Nanobody mutations against bacterial acyl carrier protein

Target, acyl carrier protein: MADIETRVKEIIAEQLKVDDVANVTNEASFIDDLGADSLDTVQLIMELESEFDIEIPDEESTKIKTVQDAIDFIKANAK

Starting nanobody, numbered sequentially along the chain: QVQLQESGGGLVQAGGSLRLSCAASGTTFRIPEMGWYRQAPGKERELVASILYFGGTNYADSVKGRFTISRDNAKNTVYLQMNSLKPEDTAVYYCAVLVLINSRRGETEWYWGQGTQVTVSS

The predicted pose of the binder on its target:
Amino acid sequence: MADIETRVKEIIAEQLKVDDVANVTNEASFIDDLGADSLDTVQLIMELESEFDIEIPDEESTKIKTVQDAIDFIKANAK
Amino acid sequence: QVQLQESGGGLVQAGGSLRLSCAASGTTFRIPEMGWYRQAPGKERELVASILYFGGTNYADSVKGRFTISRDNAKNTVYLQMNSLKPEDTAVYYCAVLVLINSRRGETEWYWGQGTQVTVSS
């Protein structure tokens, strides 16, 4: 199984249509750095929920703004 | 089916305030974008303010500093606080929401409220 960080970055690159996954740096902001629009960010959250079989409450999902935020949340909540 | 329930319009004196509300029902998906548009007689419908699921906002230049948009994701409700109202703000205000109708394909559709009249007298 690929590690969580690698898998999260692959999902982000696919969902946000980032050509080179190397550009999905841990510090990158989905909206400001990776060009996500509103639909992109909603779909990304839902895809992370599906991939890792977790539920992300609304109040937590709005705090997930960077690649690192996503990685941290998933590491804390996935098996 | 997605339904929008608008409220808060009415008649107010210039310099006054109104708060518009719009609740969306009929979807279980997160709503990526919600907003308020307005249309005065003889004019095209124009964006007043919009707000993203994650909190990013956009305002028309004519309302910046006077109007504040917010949303409550748990209630799927969007609000427009309108302060320092001017006669030129008189219009029908429409709630609009971008709804995800097929999460797998990422398909969306805009839904529009029936509109609520805001009239600002001098």
């Amino acid at each position: 199984m690929a590690d969580i960080e690698t898998r999260v970055k692959e999902i982000i690159a696919e969902q946000l249509k980032v050509d080179d996954v190397a550009n999905v740096t841990n510090e990158a902001s989905f909206i400001d750095d990776l060009g996500a629009d509103s639909l992109d960010t909603v779909q990304l959250i839902m895809e992370l929920e599906s991939e890792f079989d977790i539920e992300i409450p609304d109040e937590e999902s709005t705090k997930i703004k960077t690649v690192q935020d996503a990685i941290d949340f998933i590491k804390a909540n996935a098996k | 089916q997605v339904q929008l329930q608008e409220s808060g319009g009415g008649l107010v004196q210039a310099g006054g305030s109104l708060r518009l509300s719009c609740a969306a029902s009929g979807t279980t998906f997160r709503i990526p974008e919600m907003g308020w548009y307005r249309q005065a007689p003889g004019k095209e419908r124009e964006l007043v303010a919009s707000i993203l699921y994650f909190g990013g906002t956009n305002y028309a230049d004519s309302v910046k500093g006077r109007f504040t948009i917010s949303r409550d994701n748990a209630k799927n409700t969007v609000y427009l606080q309108m302060n320092s109202l001017k006669p030129e703000d008189t219009a029908v205000y429409y709630c609009a929401v971008l709804v995800l109708i097929n999460s797998r394909r990422g398909e969306t559709e805009w839904y529009w409220g029936q509109g609520t009249q805001v009239t600002v007298s001098s």

All structures and binding outcomes here are computational predictions, and none has been measured.

Mutant 1. The binder takes two CDR3 mutations, Leu98 to Met and Leu100 to Ile, and its predicted affinity is improved over the starting sequence. Position 98 has no lasting contact with the target as either Leu or Met. Leu100 lies against the target's helical residues Leu39 and Met46, while Ile100 keeps only Leu39. The branched Ile still suits a hydrophobic neighbor, but the contacts do not explain the gain, and neither mutation can be credited alone. Both are carried forward, making this the parent sequence.

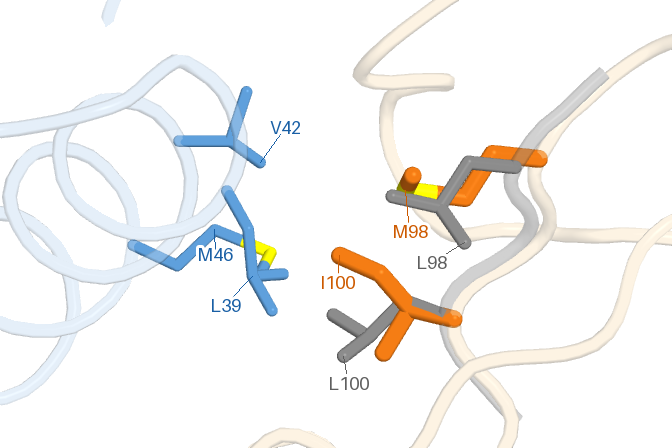
Leu100 to Ile and Leu98 to Met near target Leu39, Val42 and Met46, with old side chains in gray, new ones in orange and target residues in blue. Only one of the repeated predictions is pictured each time, with dashes for its possible hydrogen bonds; the text goes by what most predictions agree on, which may be fewer bonds.

Mutant 2. Phe54 to Tyr in CDR2 is paired with Thr108 to Lys in CDR3, and the modelled grip on the target is far looser than before. In the parent sequence, Phe54 rests on target Thr41, Ile45 and Thr62, and Thr108 touches target Leu39. The mutant cannot be placed reliably on the target, so its contacts are unknown. The added hydroxyl may crowd the site at 54, or a long, charged Lys may sit poorly beside Leu39, but the two effects cannot be separated. Neither mutation is kept.

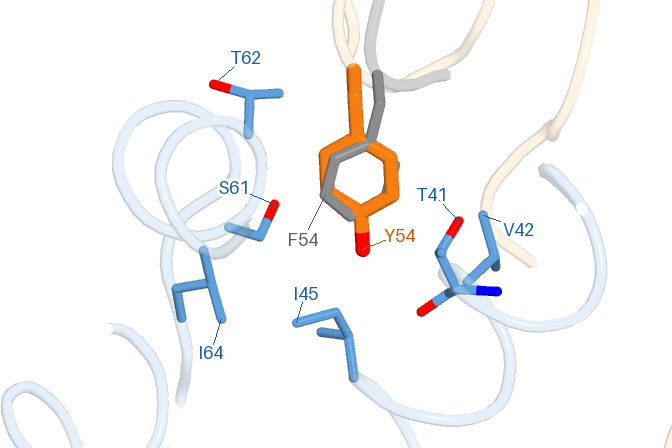
Phe54 to Tyr, with target Thr41, Val42, Ile45, Ser61, Thr62 and Ile64.

Mutant 3. Tyr53 to Asp in CDR2, together with Arg104 to Asn in CDR3, is predicted to impair binding severely. Tyr53 lies against target Val42, Asp58 and Thr62 and hydrogen bonds to Asp58 and Ser61, whereas Arg104 only grazes target Gln43 and Glu47. No dependable binding arrangement emerges for the mutant. Position 53 is the likelier cause, since Asp removes the ring and brings a negative charge toward target Asp58, although this pair cannot establish that. The parent sequence stands.

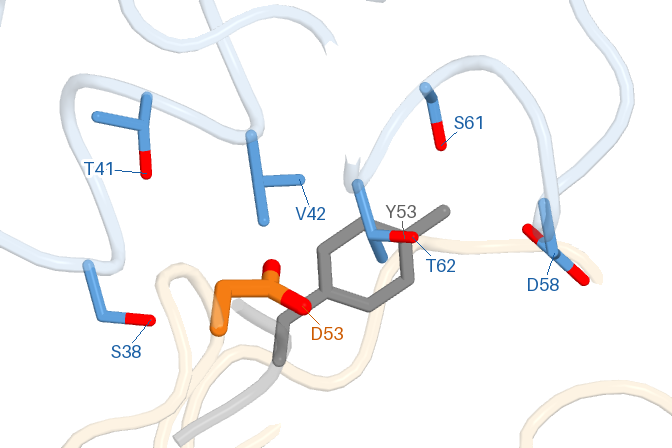
Tyr53 to Asp, overlaid on the earlier design's pose, with target Ser38, Thr41, Val42, Asp58, Ser61 and Thr62.

Mutant 4. Swap Arg105 to Gln in CDR3 and the nanobody is expected to bind much like the parent sequence. Arg105 has no persistent contact with the target, and Gln105 merely brushes target Gln43. Although the target is acidic, a positive charge without a partner seems to contribute little here. The mutation is not carried forward.

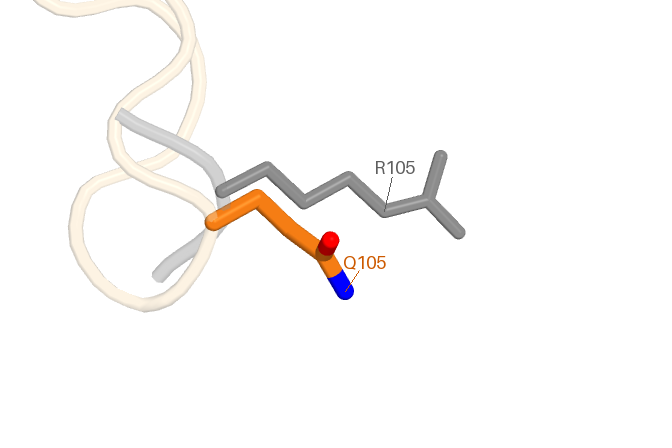
Arg105 to Gln, with no target residue close enough to be drawn.

Mutant 5. According to the prediction, Tyr53 to Asn makes the binder much worse at holding the target. The mutant has no trustworthy placement. Asn can form hydrogen bonds, but it is probably too short to reach target Asp58 and Ser61 as the Tyr does, and it has no ring to cover Val42 and Thr62. Because this CDR2 mutation is made alone and is uncharged, it shows that losing Tyr53 can be costly without any charge repulsion. Tyr53 stays.

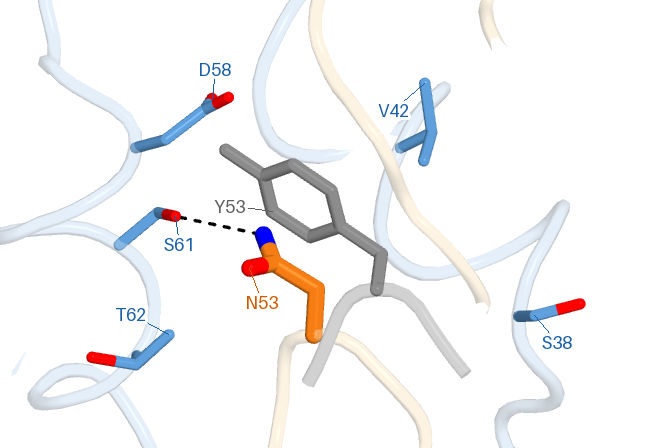
Tyr53 to Asn, with target Ser38, Val42, Asp58, Ser61 and Thr62.

Mutant 6. With Ser103 to Ile in CDR3, computed binding is about the same as for the parent sequence. Ser103 hydrogen bonds to target Gln43 through its backbone, so the bond survives the change of side chain. Ile103 also leans on target Gln43 and Met46, yet the added contact brings no clear benefit. The main chain may matter more than the side chain at this position. Ser103 is retained.

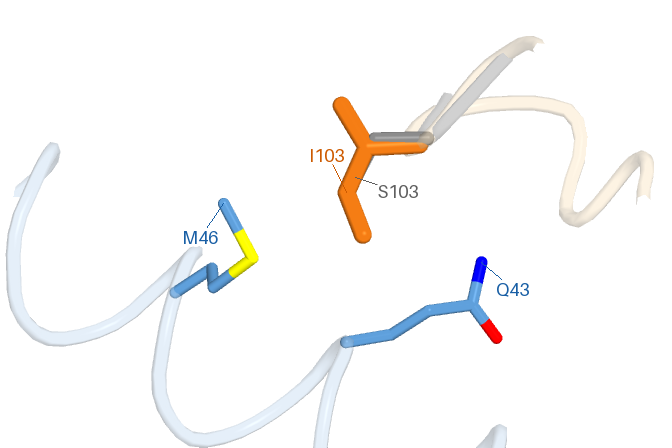
Ser103 to Ile, with target Gln43 and Met46.

Mutant 7. Predicted affinity for Tyr53 to Ser is badly compromised, and the model finds no convincing way to seat the binder. Ser keeps a hydroxyl but holds it close to the CDR2 backbone. The Tyr ring presumably does two jobs, covering target Val42 and Thr62 while carrying its hydroxyl out toward Asp58 and Ser61, and Ser is too small for either. The mutation is dropped.

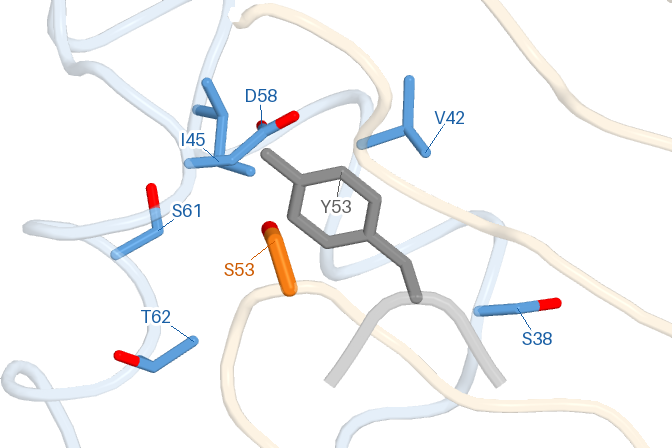
Tyr53 to Ser, with target Ser38, Val42, Ile45, Asp58, Ser61 and Thr62.

Mutant 8. Combining Arg30 to Thr in CDR1 with Leu52 to Val in CDR2 gives a far looser predicted grip than before. Arg30 runs along target Val42, forms salt bridges with Glu49 and Asp58, and hydrogen bonds to the backbone of Ile56 in a target loop. Leu52 touches only target Ser38. The mutant's position on the target is left unresolved. Thr has neither the reach nor the charge of Arg, which makes position 30 the main suspect, though Val52 is not cleared. Both mutations are discarded.

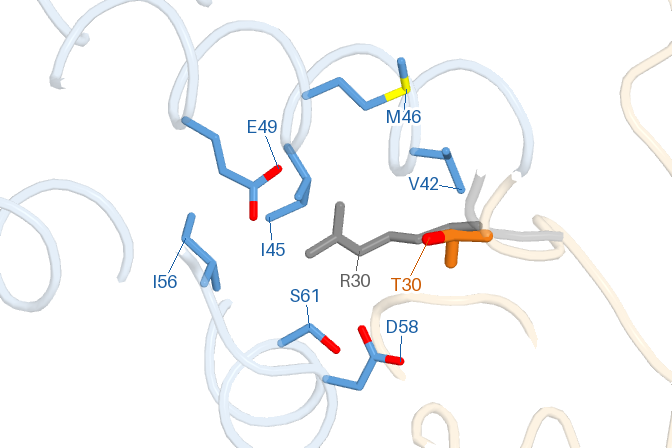
Arg30 to Thr, with target Val42, Ile45, Met46, Glu49, Ile56, Asp58 and Ser61.

Mutant 9. Leu52 to Thr in CDR2 appears, in the model, to improve binding to the target. Both side chains rest against target Ser38, and Thr52 shows no new hydrogen bond, so the contacts leave the gain unexplained. A smaller, more polar residue may simply be a better neighbor for a serine. Thr is also close to Val in shape, which indirectly supports Arg30 as the main loss in mutant 8. Thr52 joins Met98 and Ile100 in the parent sequence.

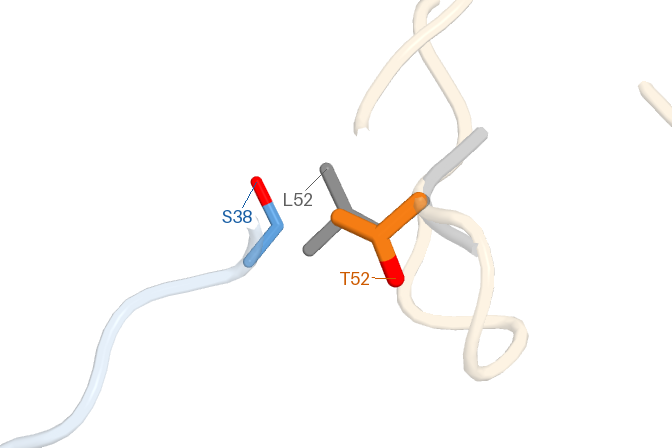
Leu52 to Thr, with target Ser38.

Mutant 10. Swap Ile100 to Pro in CDR3 and the nanobody ends up a weaker binder by prediction. Ile100 sits against target Leu39, which Pro100 hardly reaches. Elsewhere in the loop, binder Ser103 loses its backbone hydrogen bond to target Gln43, and binder Arg104 gains a salt bridge with target Glu47. Proline restricts the backbone, so it may reshape CDR3 as well as reduce hydrophobic contact. The new salt bridge evidently does not make up the difference, and Ile100 stays.

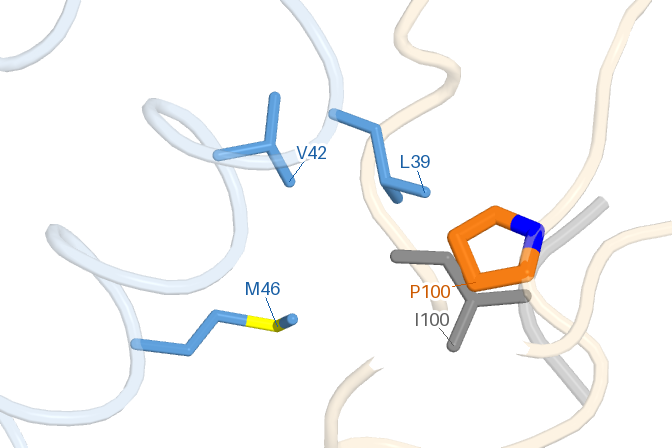
Ile100 to Pro, with target Leu39, Val42 and Met46.

Mutant 11. According to the prediction, Tyr53 to Asn in CDR2 plus Thr108 to Leu in CDR3 leaves the binder much worse at holding the target. In the current parent sequence, Tyr53 contacts target Val42, Asp58, Ser61 and Thr62 and hydrogen bonds to Asp58, while Thr108 meets target Leu39. No reliable complex is obtained. Leu could suit a hydrophobic neighbor, but Asn53 was enough to cause a similar loss in mutant 5, so little is learned about position 108. Neither mutation is kept.

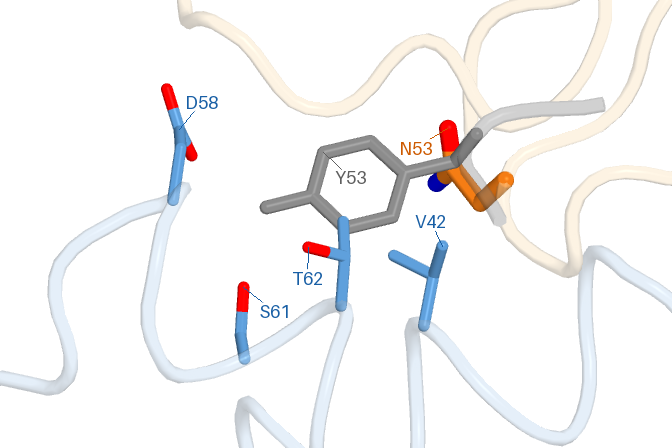
Tyr53 to Asn, overlaid on the earlier design's pose, with target Val42, Asp58, Ser61 and Thr62.

Mutant 12. With Tyr53 to His in place, predicted binding is far weaker than for the parent sequence, and the binder's placement is again uncertain. His offers CDR2 both an aromatic ring and hydrogen bonding groups, but it is shorter and more polar than Tyr. It probably cannot cover target Val42 and Thr62 while also reaching Asp58. The parent sequence is unchanged.

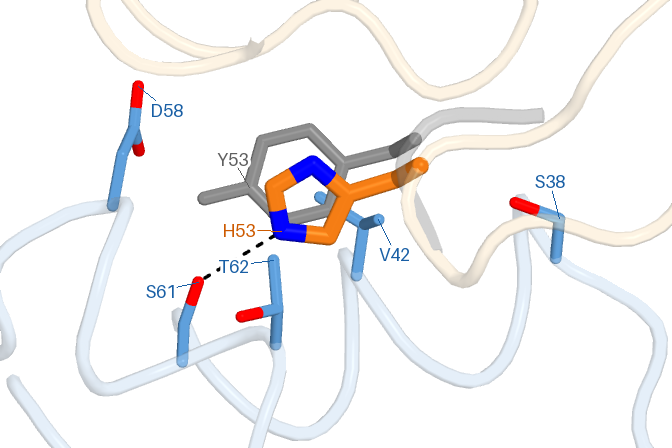
Tyr53 to His, with target Ser38, Val42, Asp58, Ser61 and Thr62.

Mutant 13. Computed affinity for Gly106 to Tyr in CDR3 is essentially unaltered. Gly106 only skims target Leu39 and Gln43. Tyr106 lies against Leu39, Asp40 and Gln43 and adds a hydrogen bond to target Gln15. The contacts do not reveal why this brings no advantage, though giving up a flexible glycine could offset the gain. As at position 103, a larger contact area does not ensure a better prediction. Gly106 is retained.

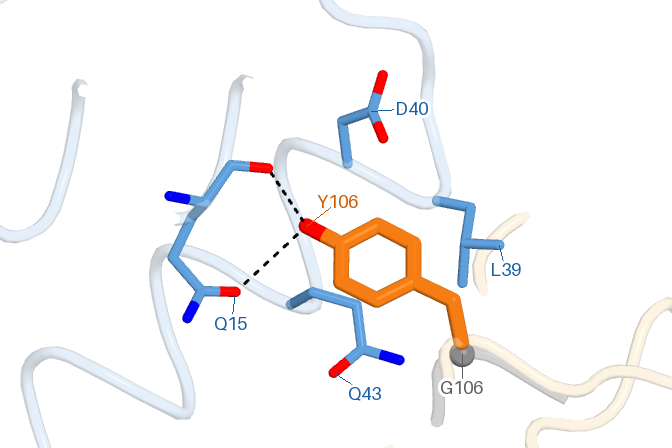
Gly106 to Tyr, with target Gln15, Leu39, Asp40 and Gln43.

Mutant 14. Phe54 to Gln in CDR2 gives a modelled grip on the target that is tighter than before. The Phe ring lies on target Thr41, Ile45 and Thr62. Gln54 trades that packing for hydrogen bonds to the backbone of target Ser61 and Ile64, where a helix gives way to a loop. Binder Glu33 in CDR1 also gains a hydrogen bond to target Ser38. A slender, flexible amide can plausibly satisfy main-chain groups that Phe cannot bond to and that the rigid Tyr of mutant 2 may not reach at a useful angle. Gln54 enters the parent sequence.

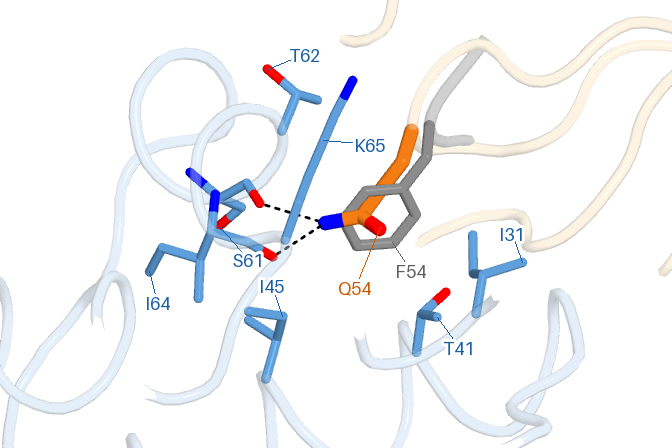
Phe54 to Gln, with target Ile31, Thr41, Ile45, Ser61, Thr62, Ile64 and Lys65.

Mutant 15. Pro32 to Thr in CDR1, along with Ile100 to Glu in CDR3, is predicted to impair binding sharply. Pro32 nestles against target Ser38, Leu39 and Val42, and Ile100 also touches Leu39. The model cannot settle on an arrangement for the mutant. Thr may relax a loop shape that Pro holds, and Glu puts a negative charge beside a hydrophobic residue on an acidic target. Either or both could be responsible, and neither is carried forward.

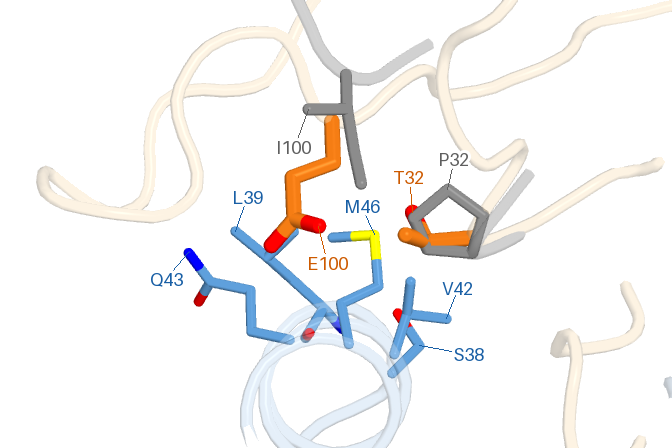
Pro32 to Thr and Ile100 to Glu, overlaid on the earlier design's pose, with target Ser38, Leu39, Val42, Gln43 and Met46.

Mutant 16. Swap Arg30 to Asn in CDR1 and the nanobody is predicted to be a much weaker binder, with no credible placement on the target. Short, neutral Asn cannot form the salt bridges with target Glu49 and Asp58, and it is unlikely to extend past Val42 to the Ile56 backbone. This single mutation isolates the importance of Arg30 that mutant 8 suggested. Arg30 stays.

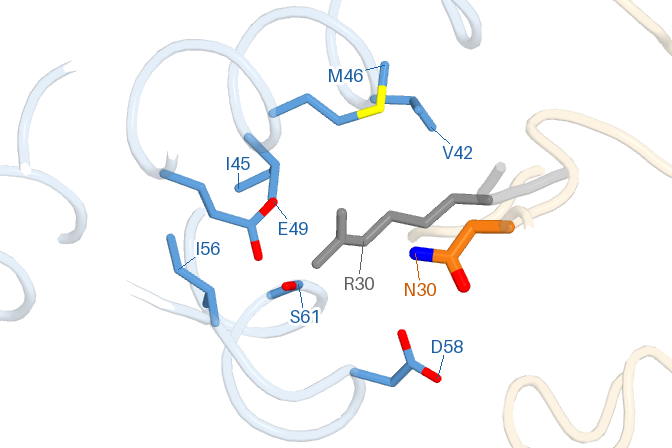
Arg30 to Asn, overlaid on the earlier design's pose, with target Val42, Ile45, Met46, Glu49, Ile56, Asp58 and Ser61.

Mutant 17. According to the prediction, Tyr53 to Trp in CDR2 makes the binder much worse at holding the target. Unlike the smaller replacements, Trp53 still yields a defined interface and lies against target Val42, Asp58 and Thr62. However, it hydrogen bonds to Ser61 instead of Asp58, and binder framework residue Asn73 loses its contact with Asp58. The bulkier ring may disturb the fit around that acidic residue, although these shifts only partly explain so large a drop. The mutation is not kept.

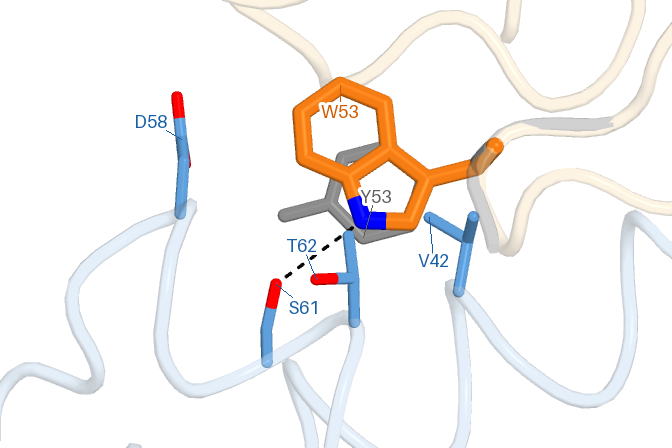
Tyr53 to Trp, with target Val42, Asp58, Ser61 and Thr62.

The best design overall is mutant 14, which carries Leu52 to Thr, Phe54 to Gln, Leu98 to Met and Leu100 to Ile. Its interface is modelled with confidence, and its predicted binding is far better than that of the starting nanobody.

Best sequence: QVQLQESGGGLVQAGGSLRLSCAASGTTFRIPEMGWYRQAPGKERELVASITYQGGTNYADSVKGRFTISRDNAKNTVYLQMNSLKPEDTAVYYCAVMVIINSRRGETEWYWGQGTQVTVSS

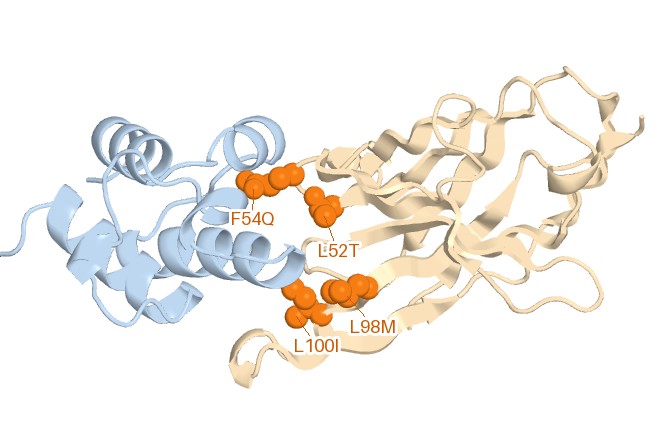
The whole final complex, with the target in pale blue, the binder in pale orange and the side chains that differ from the start as orange spheres.

For this target, the predictions favor a binder anchored by positions 30 and 53. Position 30 calls for a long, positive side chain, with Arg bridging target Glu49 and Asp58 and reaching the Ile56 backbone. Position 53 calls for Tyr, whose ring covers target Val42 and Thr62 while it hydrogen bonds to Asp58. Beside it, the predictions prefer Gln to Phe at 54, facing the backbone of target Ser61 and Ile64, and the smaller, polar Thr to Leu at 52, next to target Ser38.

The favored design also covers the target's hydrophobic helical surface, with binder Phe29 on Met46, Pro32 on Leu39 and Val42, and Ile100 and Thr108 on Leu39. The individual contributions of positions 29, 32 and 108 remain untested, and Ile100 is gained only together with Met98. The predictions argue against short, neutral residues at 30, smaller or bulkier substitutes for Tyr53, and proline at 100, and they give no support to placing charges beside target Leu39. The extra contacts tried at CDR3 positions 103, 105 and 106 are tolerated but offer no predicted gain.